Engineer: The target is a small GTP-binding protein domain from Tubulinosematidae: MSRICKRFWKRIVNAYKQIFVRRLKVVLLGTECSGKSRLIKRIFEDSYDEEQEQRKHSNRILKYNLNGIEFTIYDVPGGKENIPKWDFFYKKADAVIFTFDSTSDEKNSMEAENQLSALLYRNMWTKRNLLVLGTKNDMQQAKSCRDIILSLNLMDIVDREVSCYSVSAKTKVNLELVIRWLEEQTELQSNK

The starting minibinder has 63 residues: MEVEFTPDVIRIRRDNGTRWSVPYANPEARARAERLWREIRRRYPDNAGGQRFYEMLIDAVSR

Folding the sequences together gives this model.
């Protein structure tokens, strides 16, 4: 088989995929140990592992197929040393999920707000719809959506879609809303 | 301002293009937000004066 025939069929397959296969690129950002890996596993693999909360030092690019959509997930580590990588993957993504540990004390909440507001300021010319996930909502001390919105100053964001869901990877509470949000973002991309 | 009460979340679209989506804390919170929205529409039928009350709707569904 000639290389020219293989290149031609690749172009036809790729054109078909552009027309019929729905895709979304999502960056997951958030504070260190906010539970991003557990959320990804529960949402896309329907599994949960209580031993998963470890520090990560490198980003991951994950591919999933769910509900007829090809998702590319940029899972970027939290922590101050990884913030330079946040801008790179923010610009590559179609939509942004920011995870926040709902059980955070005042100091960690202030740091999360500073990190989120700095991210949006550094990228003010590249607007992405934002979903904030308050994690660990199964715990008694977890903040409500109202308290998360206030703690992170989400009402100051005026130039994009902002959603805030209180979720638990352990109990699956509100994870179906996250899937629906992702499907909606995919539909917005298709209507471009 | 446009407000939609879906089965799971309130959706708010402000005139500046900003959109909000927040889940109801419970059925009573949804009912409270629906009553508040009816009153906002009654008092501010042209939408302009009611725009500042989107924060009250978010608070109502979260309690």
């Amino acid at each position: 088989m000639s290389r020219i025939c293989k290149r031609f069929w690749k172009r036809i397959v790729n054109a078909y995929k552009q027309i019929f296969v729905r895709r979304l690129k999502v960056v997951l950002l958030g504070t260190e140990c906010s539970g991003k890996s557990r959320l990804i596993k529960r949402i896309f693999e329907d599994s949960y592992d209580e031993e998963q909360e470890q520090r990560k030092h490198s980003n991951r690019i994950l591919k999933y197929n769910l509900n007829g959509i090809e998702f590319t997930i940029y899972d970027v580590p939290g922590g101050k040393e990884n913030i330079p990588k946040w801008d790179f993957f923010y610009k590559k993504a179609d939509a942004v999920i920011f995870t926040f540990d709902s059980t955070s004390d005042e100091k960690n909440s202030m740091e999360a707000e500073n990190q989120l507001s700095a991210l949006l300021y550094r990228n003010m010319w590249t607007k992405r719809n934002l979903l904030v996930l308050g994690t660990k909502n199964d715990m008694q001390q977890a903040k409500s959506c109202r308290d998360i919105i206030l703690s992170l100053n989400l009402m100051d964001i005026v130039d994009r879609e902002v959603s805030c869901y209180s979720v638990s990877a352990k109990t699956k509470v509100n994870l179906e809303l996250v899937i629906r949000w992702l499907e909606e973002q995919t539909e917005l991309q298709s209507n471009k | 301002m446009e407000v939609e009460f879906t089965p799971d979340v309130i959706r708010i679209r402000r005139d500046n293009g900003t959109r909000w989506s927040v889940p109801y804390a419970n059925p009573e919170a949804r009912a409270r937000a629906e009553r508040l929205w009816r009153e906002i529409r009654r008092r501010y039928p042209d939408n302009a004066g009611g725009q500042r009350f989107y924060e009250m709707l978010i608070d109502a569904v979260s309690r």

What is the site like?

Analyst: It includes a target strand, V162 to S166, the loop leading into it, and helical residues such as C145, R146, I149, M155, L177 and R180. Every residue we discuss numbered above 63 is the target's. All structures and changes in binding here are computed, not measured. The starting design, our first template, has no reliable pose.

Engineer: Take N16D, in a binder loop. Is predicted binding stronger or weaker?

Analyst: Neither; about equal. D16 only grazes the target's V158 and D159, so the new charge appears to offer no anchor. The template stays.

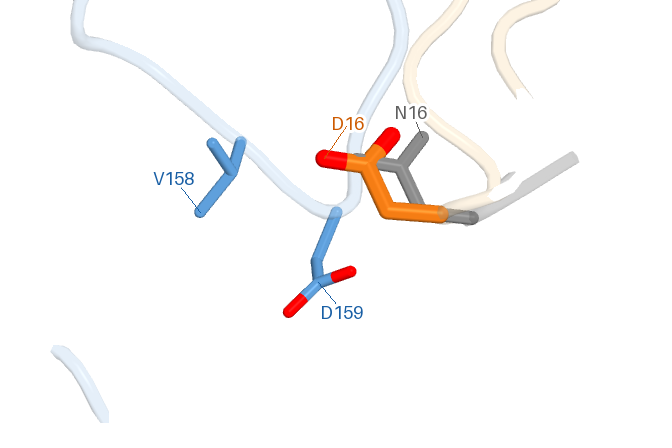
N16D beside target V158 and D159, with the old side chain gray, the new one orange and target residues blue. The close-ups each come from a single predicted structure, whose polar contacts are dashed; the description keeps to bonds found in a majority of the models.

Engineer: For S21V, in the binder's third strand, which way does predicted binding move?

Analyst: Neither way. V21 forms backbone hydrogen bonds with target V162 and C164, as paired strands do. Those bonds do not require a valine, and it is not kept.

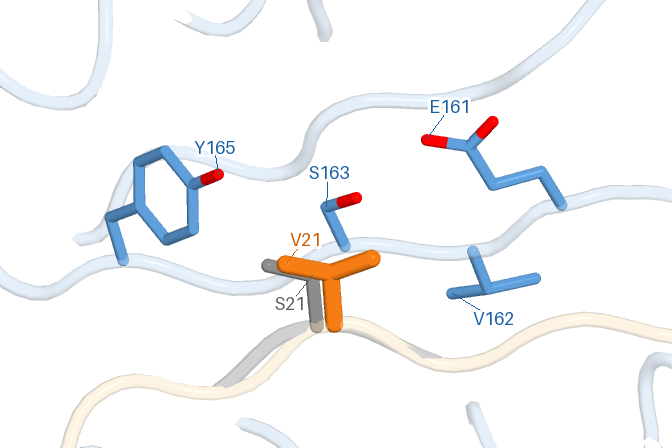
S21V with target E161, V162, S163 and Y165.

Engineer: Could R19N, on the same strand, weaken the interaction?

Analyst: Unlikely; it is predicted to stay similar. N19 pairs its backbone with target R160 and V162 and rests against E161. That brings no advantage, so R19 stays.

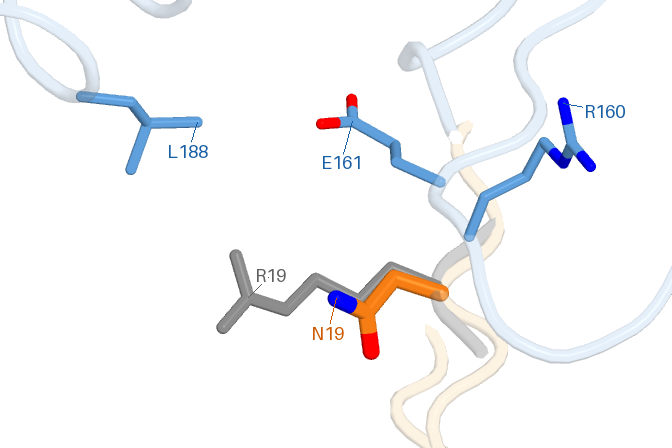
R19N with target R160, E161 and L188.

Engineer: Is the loop mutation D8G expected to bind more strongly or more weakly?

Analyst: About equally. G8 hardly reaches target L177 and R180, and glycine has no side chain to offer either. The template is unchanged.

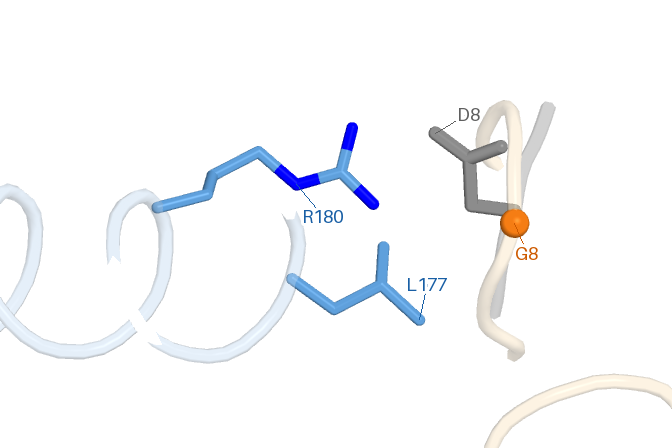
D8G with target L177 and R180.

Engineer: What direction does the prediction take for R63E, at the binder's C-terminus?

Analyst: Upward: binding improves. The design now has a credible pose, in which E63 lies against target R146 and forms a salt bridge with it. Replacing a like charge with an opposite one plausibly helps the binder settle there. This becomes the template.

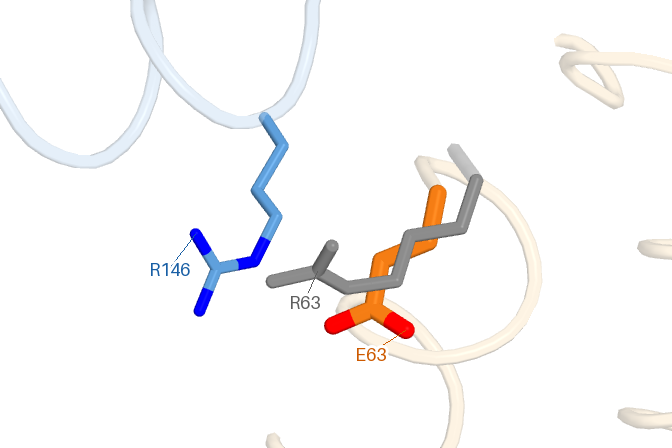
R63E with target R146.

Engineer: Could I58K, in the binder's second helix, weaken the interaction?

Analyst: Yes, it is predicted to weaken it greatly. I58 sits against target M155, whereas the lysine design has no dependable pose. A charge is probably costly in this greasy spot, though it could also disturb the binder's own fold. I58 stays.

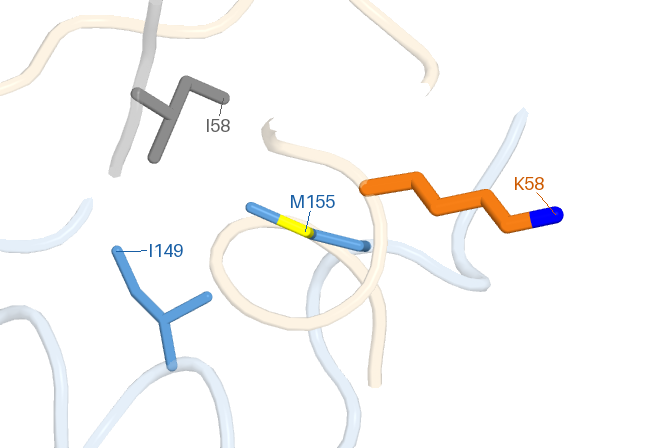
I58K laid onto the earlier design's pose, with target I149 and M155.

Engineer: Does P23I, in the third strand, make modelled binding stronger or weaker?

Analyst: Neither. P23 touches target C145, Y165 and L177, while I23 touches Y165, N174 and L177. Binder V9 also gains contact with Y165, and T18 with V158. One nonpolar fit seems to replace another of similar value, and the mutation is dropped.

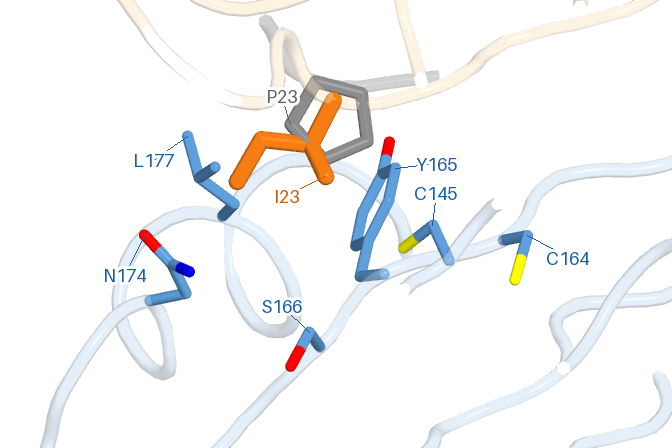
P23I with target C145, C164, Y165, S166, N174 and L177.

Engineer: And which way does predicted binding go with P23S?

Analyst: Upward. S23 gives up proline's contacts with target C145 and L177 but stays against Y165, pairs its backbone with C164 and hydrogen-bonds to the backbone of S166. Elsewhere, binder V9 meets Y165 and S62 bonds to the backbone of R146. Proline lacks the backbone NH used in strand pairing, but isoleucine has one and brings no gain, so serine's small size or hydroxyl probably matters too. P23S joins the template.

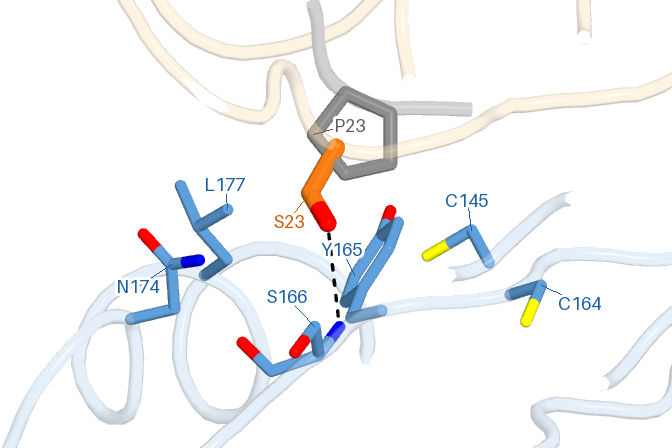
P23S with target C145, C164, Y165, S166, N174 and L177.

Engineer: Could R14E, in the binder's second strand, weaken the interaction?

Analyst: Unlikely; predicted binding holds level. R14 only brushes target M155, and E14 makes no lasting contact. So peripheral a position apparently tolerates a charge reversal. We keep R14.

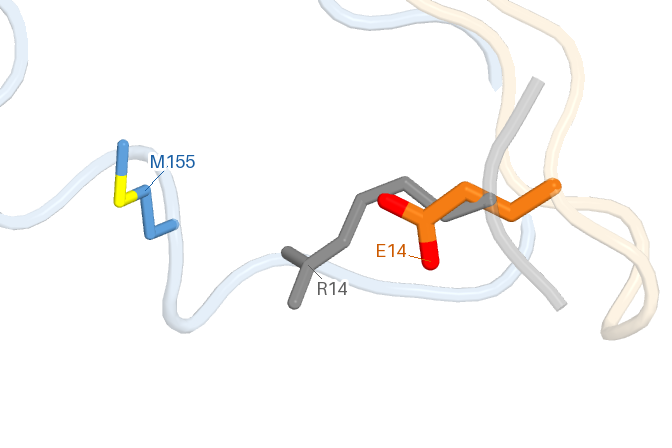
R14E with target M155.

Engineer: Stronger or weaker, in the prediction, for V22H on the third strand?

Analyst: Much weaker. V22 nestles against target C145, and with histidine no convincing pose remains. Valine is compact, nonpolar and well suited to strands, so a larger, polar ring probably fits poorly between the paired positions 21 and 23. V22 stays.

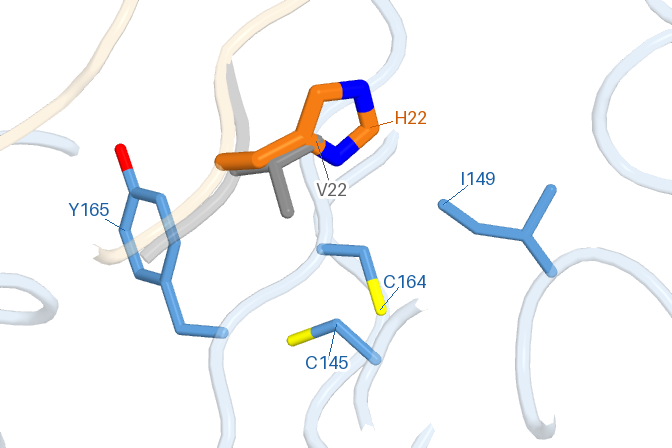
V22H with target C145, I149, C164 and Y165.

Engineer: Which way does S21G shift the expected binding?

Analyst: There is no real shift. G21 loses serine's packing against target S163 and Y165 and its hydrogen bond to Y165. It retains the pairing with V162 and C164 and adds a backbone bond to S163. As with valine, this suggests the backbone matters more here than the side chain. The template keeps serine.

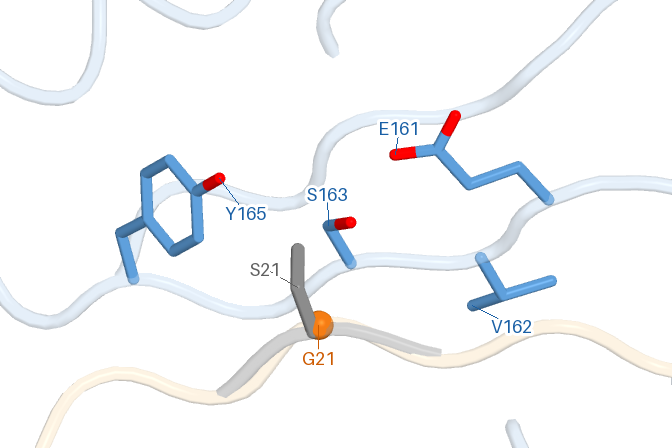
S21G with target E161, V162, S163 and Y165.

Engineer: Could W20V, next along that strand, weaken the interaction?

Analyst: Unlikely; it is predicted to strengthen it greatly. W20 lies against target I149, L154, M155 and V162, whereas V20 just skims V162 and S163. Binder S21 also trades its backbone pairing with V162 for a backbone bond to S163. Losing so much hydrophobic packing would ordinarily hurt, and the contacts do not explain the gain. W20V enters the template.

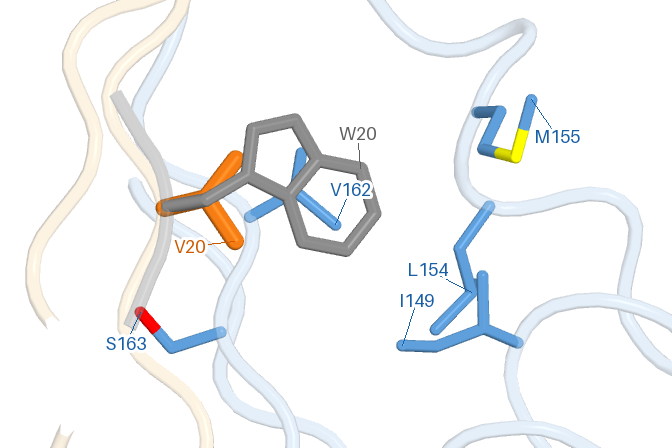
W20V with target I149, L154, M155, V162 and S163.

Engineer: Is modelled binding stronger or weaker with Q51R, in the second helix?

Analyst: About the same. Q51 scarcely meets target M155, while the longer R51 lies against it and forms a salt bridge with D156. An exposed salt bridge may earn little, since water already satisfies both charges. The mutation is not adopted.

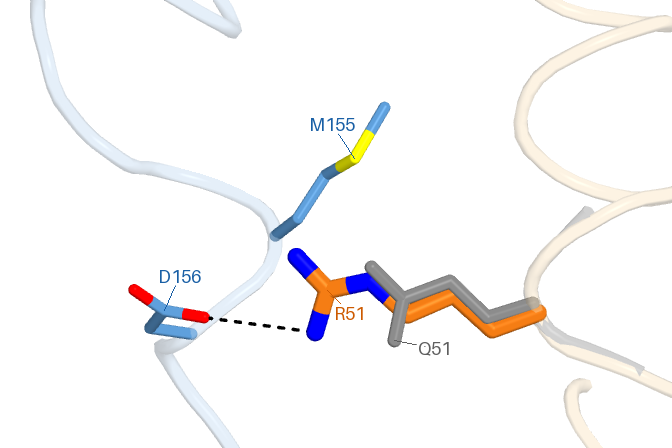
Q51R with target M155 and D156.

Engineer: What is the predicted direction for Y24L, in the third strand?

Analyst: Downward: binding deteriorates. Neither residue keeps steady contact with the target, but other contacts shift. Binder V9 gains L177, R14 moves its hydrogen bond from the backbone of M155 to that of I157, and N16 bonds to the backbone of V158. These do not explain the loss, though tyrosine may support the binder's own shape. Y24 stays.

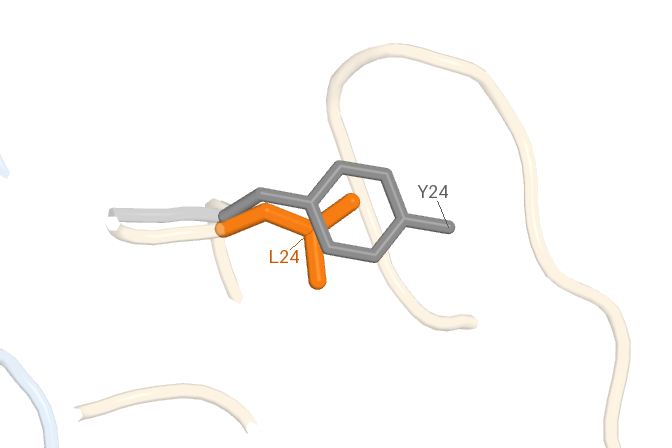
Y24L, with no target residue close enough to be drawn.

Engineer: Could V20W in the third strand, together with Q51R and Y54F in the second helix, weaken the interaction?

Analyst: Unlikely; the combination is predicted to strengthen it. W20 again covers target I149, L154, M155 and V162, and binder S21 regains its pairing with V162 while losing its backbone bond to S163. R51 presses on M155, which glutamine hardly reached, and F54 touches M155 as tyrosine did.

No single mutation can take the credit. Q51R alone is neutral, Y54F is not seen alone, and valine beats tryptophan in the earlier template. Perhaps tryptophan fits better once position 54 loses its hydroxyl, but that is an inference. All three carry forward.

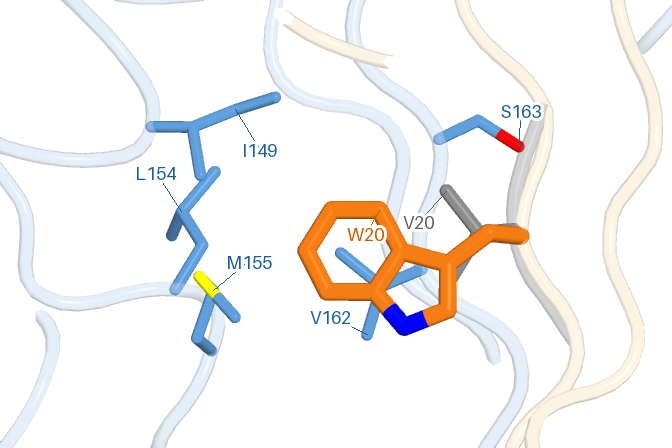
V20W with target I149, L154, M155, V162 and S163.

Engineer: With D8N, back in the loop, is predicted binding stronger or weaker?

Analyst: Neither. D8 touches target L177 and forms a salt bridge with R180, and neutral N8 keeps only the L177 contact. The bridge seems dispensable, consistent with the earlier tolerance of glycine. D8 remains.

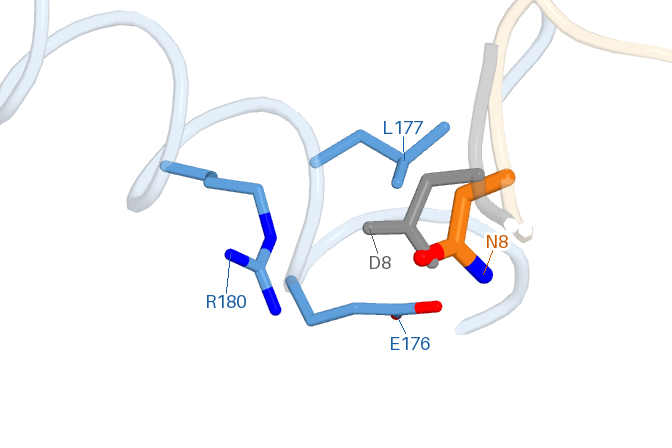
D8N with target E176, L177 and R180.

Engineer: Which way does predicted binding move with S21T and S23A in the third strand, plus R51E in the second helix?

Analyst: Downward. T21 keeps the backbone pairing and touches target S163, but loses serine's hydrogen bonds to S163 and Y165. A23 still pairs with C164 and touches Y165, but has no hydroxyl for the backbone of S166. E51 falls away from M155, and its charge may be unwelcome near D156. Since position 21 tolerates other substitutions, the changes at 23 and 51 are likelier causes, but neither is isolated. The template stays.

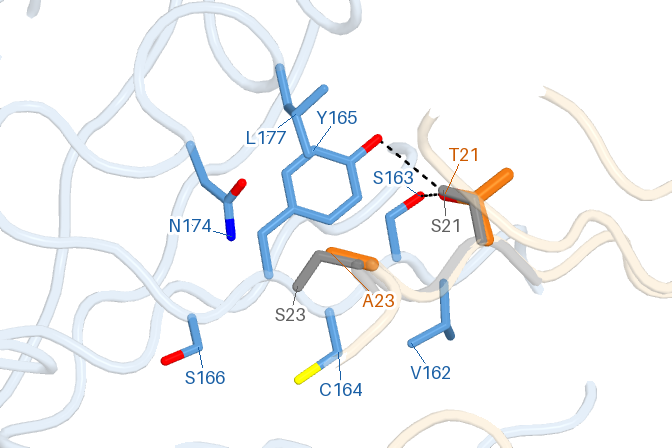
S21T and S23A with target V162, S163, C164, Y165, S166, N174 and L177.

Engineer: Which design is best overall?

Analyst: The one carrying P23S, Q51R, Y54F and R63E, with W20 restored. It has a confident modelled interface and is predicted to bind far better than the start: MEVEFTPDVIRIRRDNGTRWSVSYANPEARARAERLWREIRRRYPDNAGGRRFFEMLIDAVSE

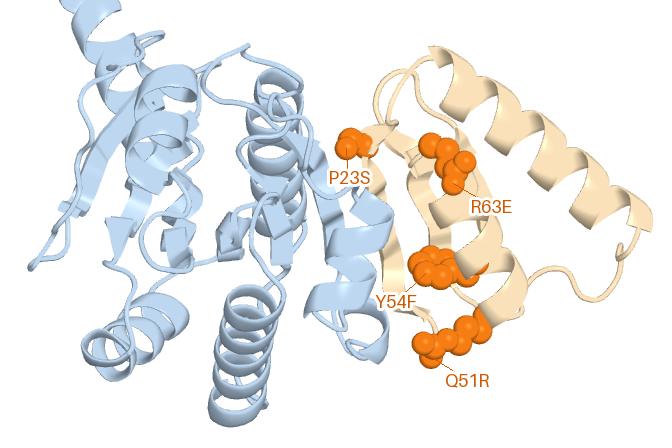
The whole final complex, with the target pale blue, the binder pale orange and side chains that differ from the start as orange spheres.

Engineer: So what does this target want from a binder?

Analyst: The predictions favor a strand that pairs with target V162 and C164 through the backbones of binder positions 19, 21 and 23. The side chain at 21 can vary, but 22 does best with compact, nonpolar valine against C145, and 23 with serine, which reaches the backbone of S166.

They also favor covering the hydrophobic patch around target M155, here with binder W20, R51, F54 and E55. Bulk at 20 is not automatically helpful, and its value seems to depend on its neighbours. Near target R146, they favor an acidic end to the binder. R63E brings the first improvement, although in the final model D59 makes the salt bridge, with I58 and S62 alongside.

They argue against lysine at 58, histidine at 22 and leucine in place of Y24, even though Y24 makes no steady target contact. Outlying salt bridges, such as those to target D156 or R180, are predicted to add little on their own.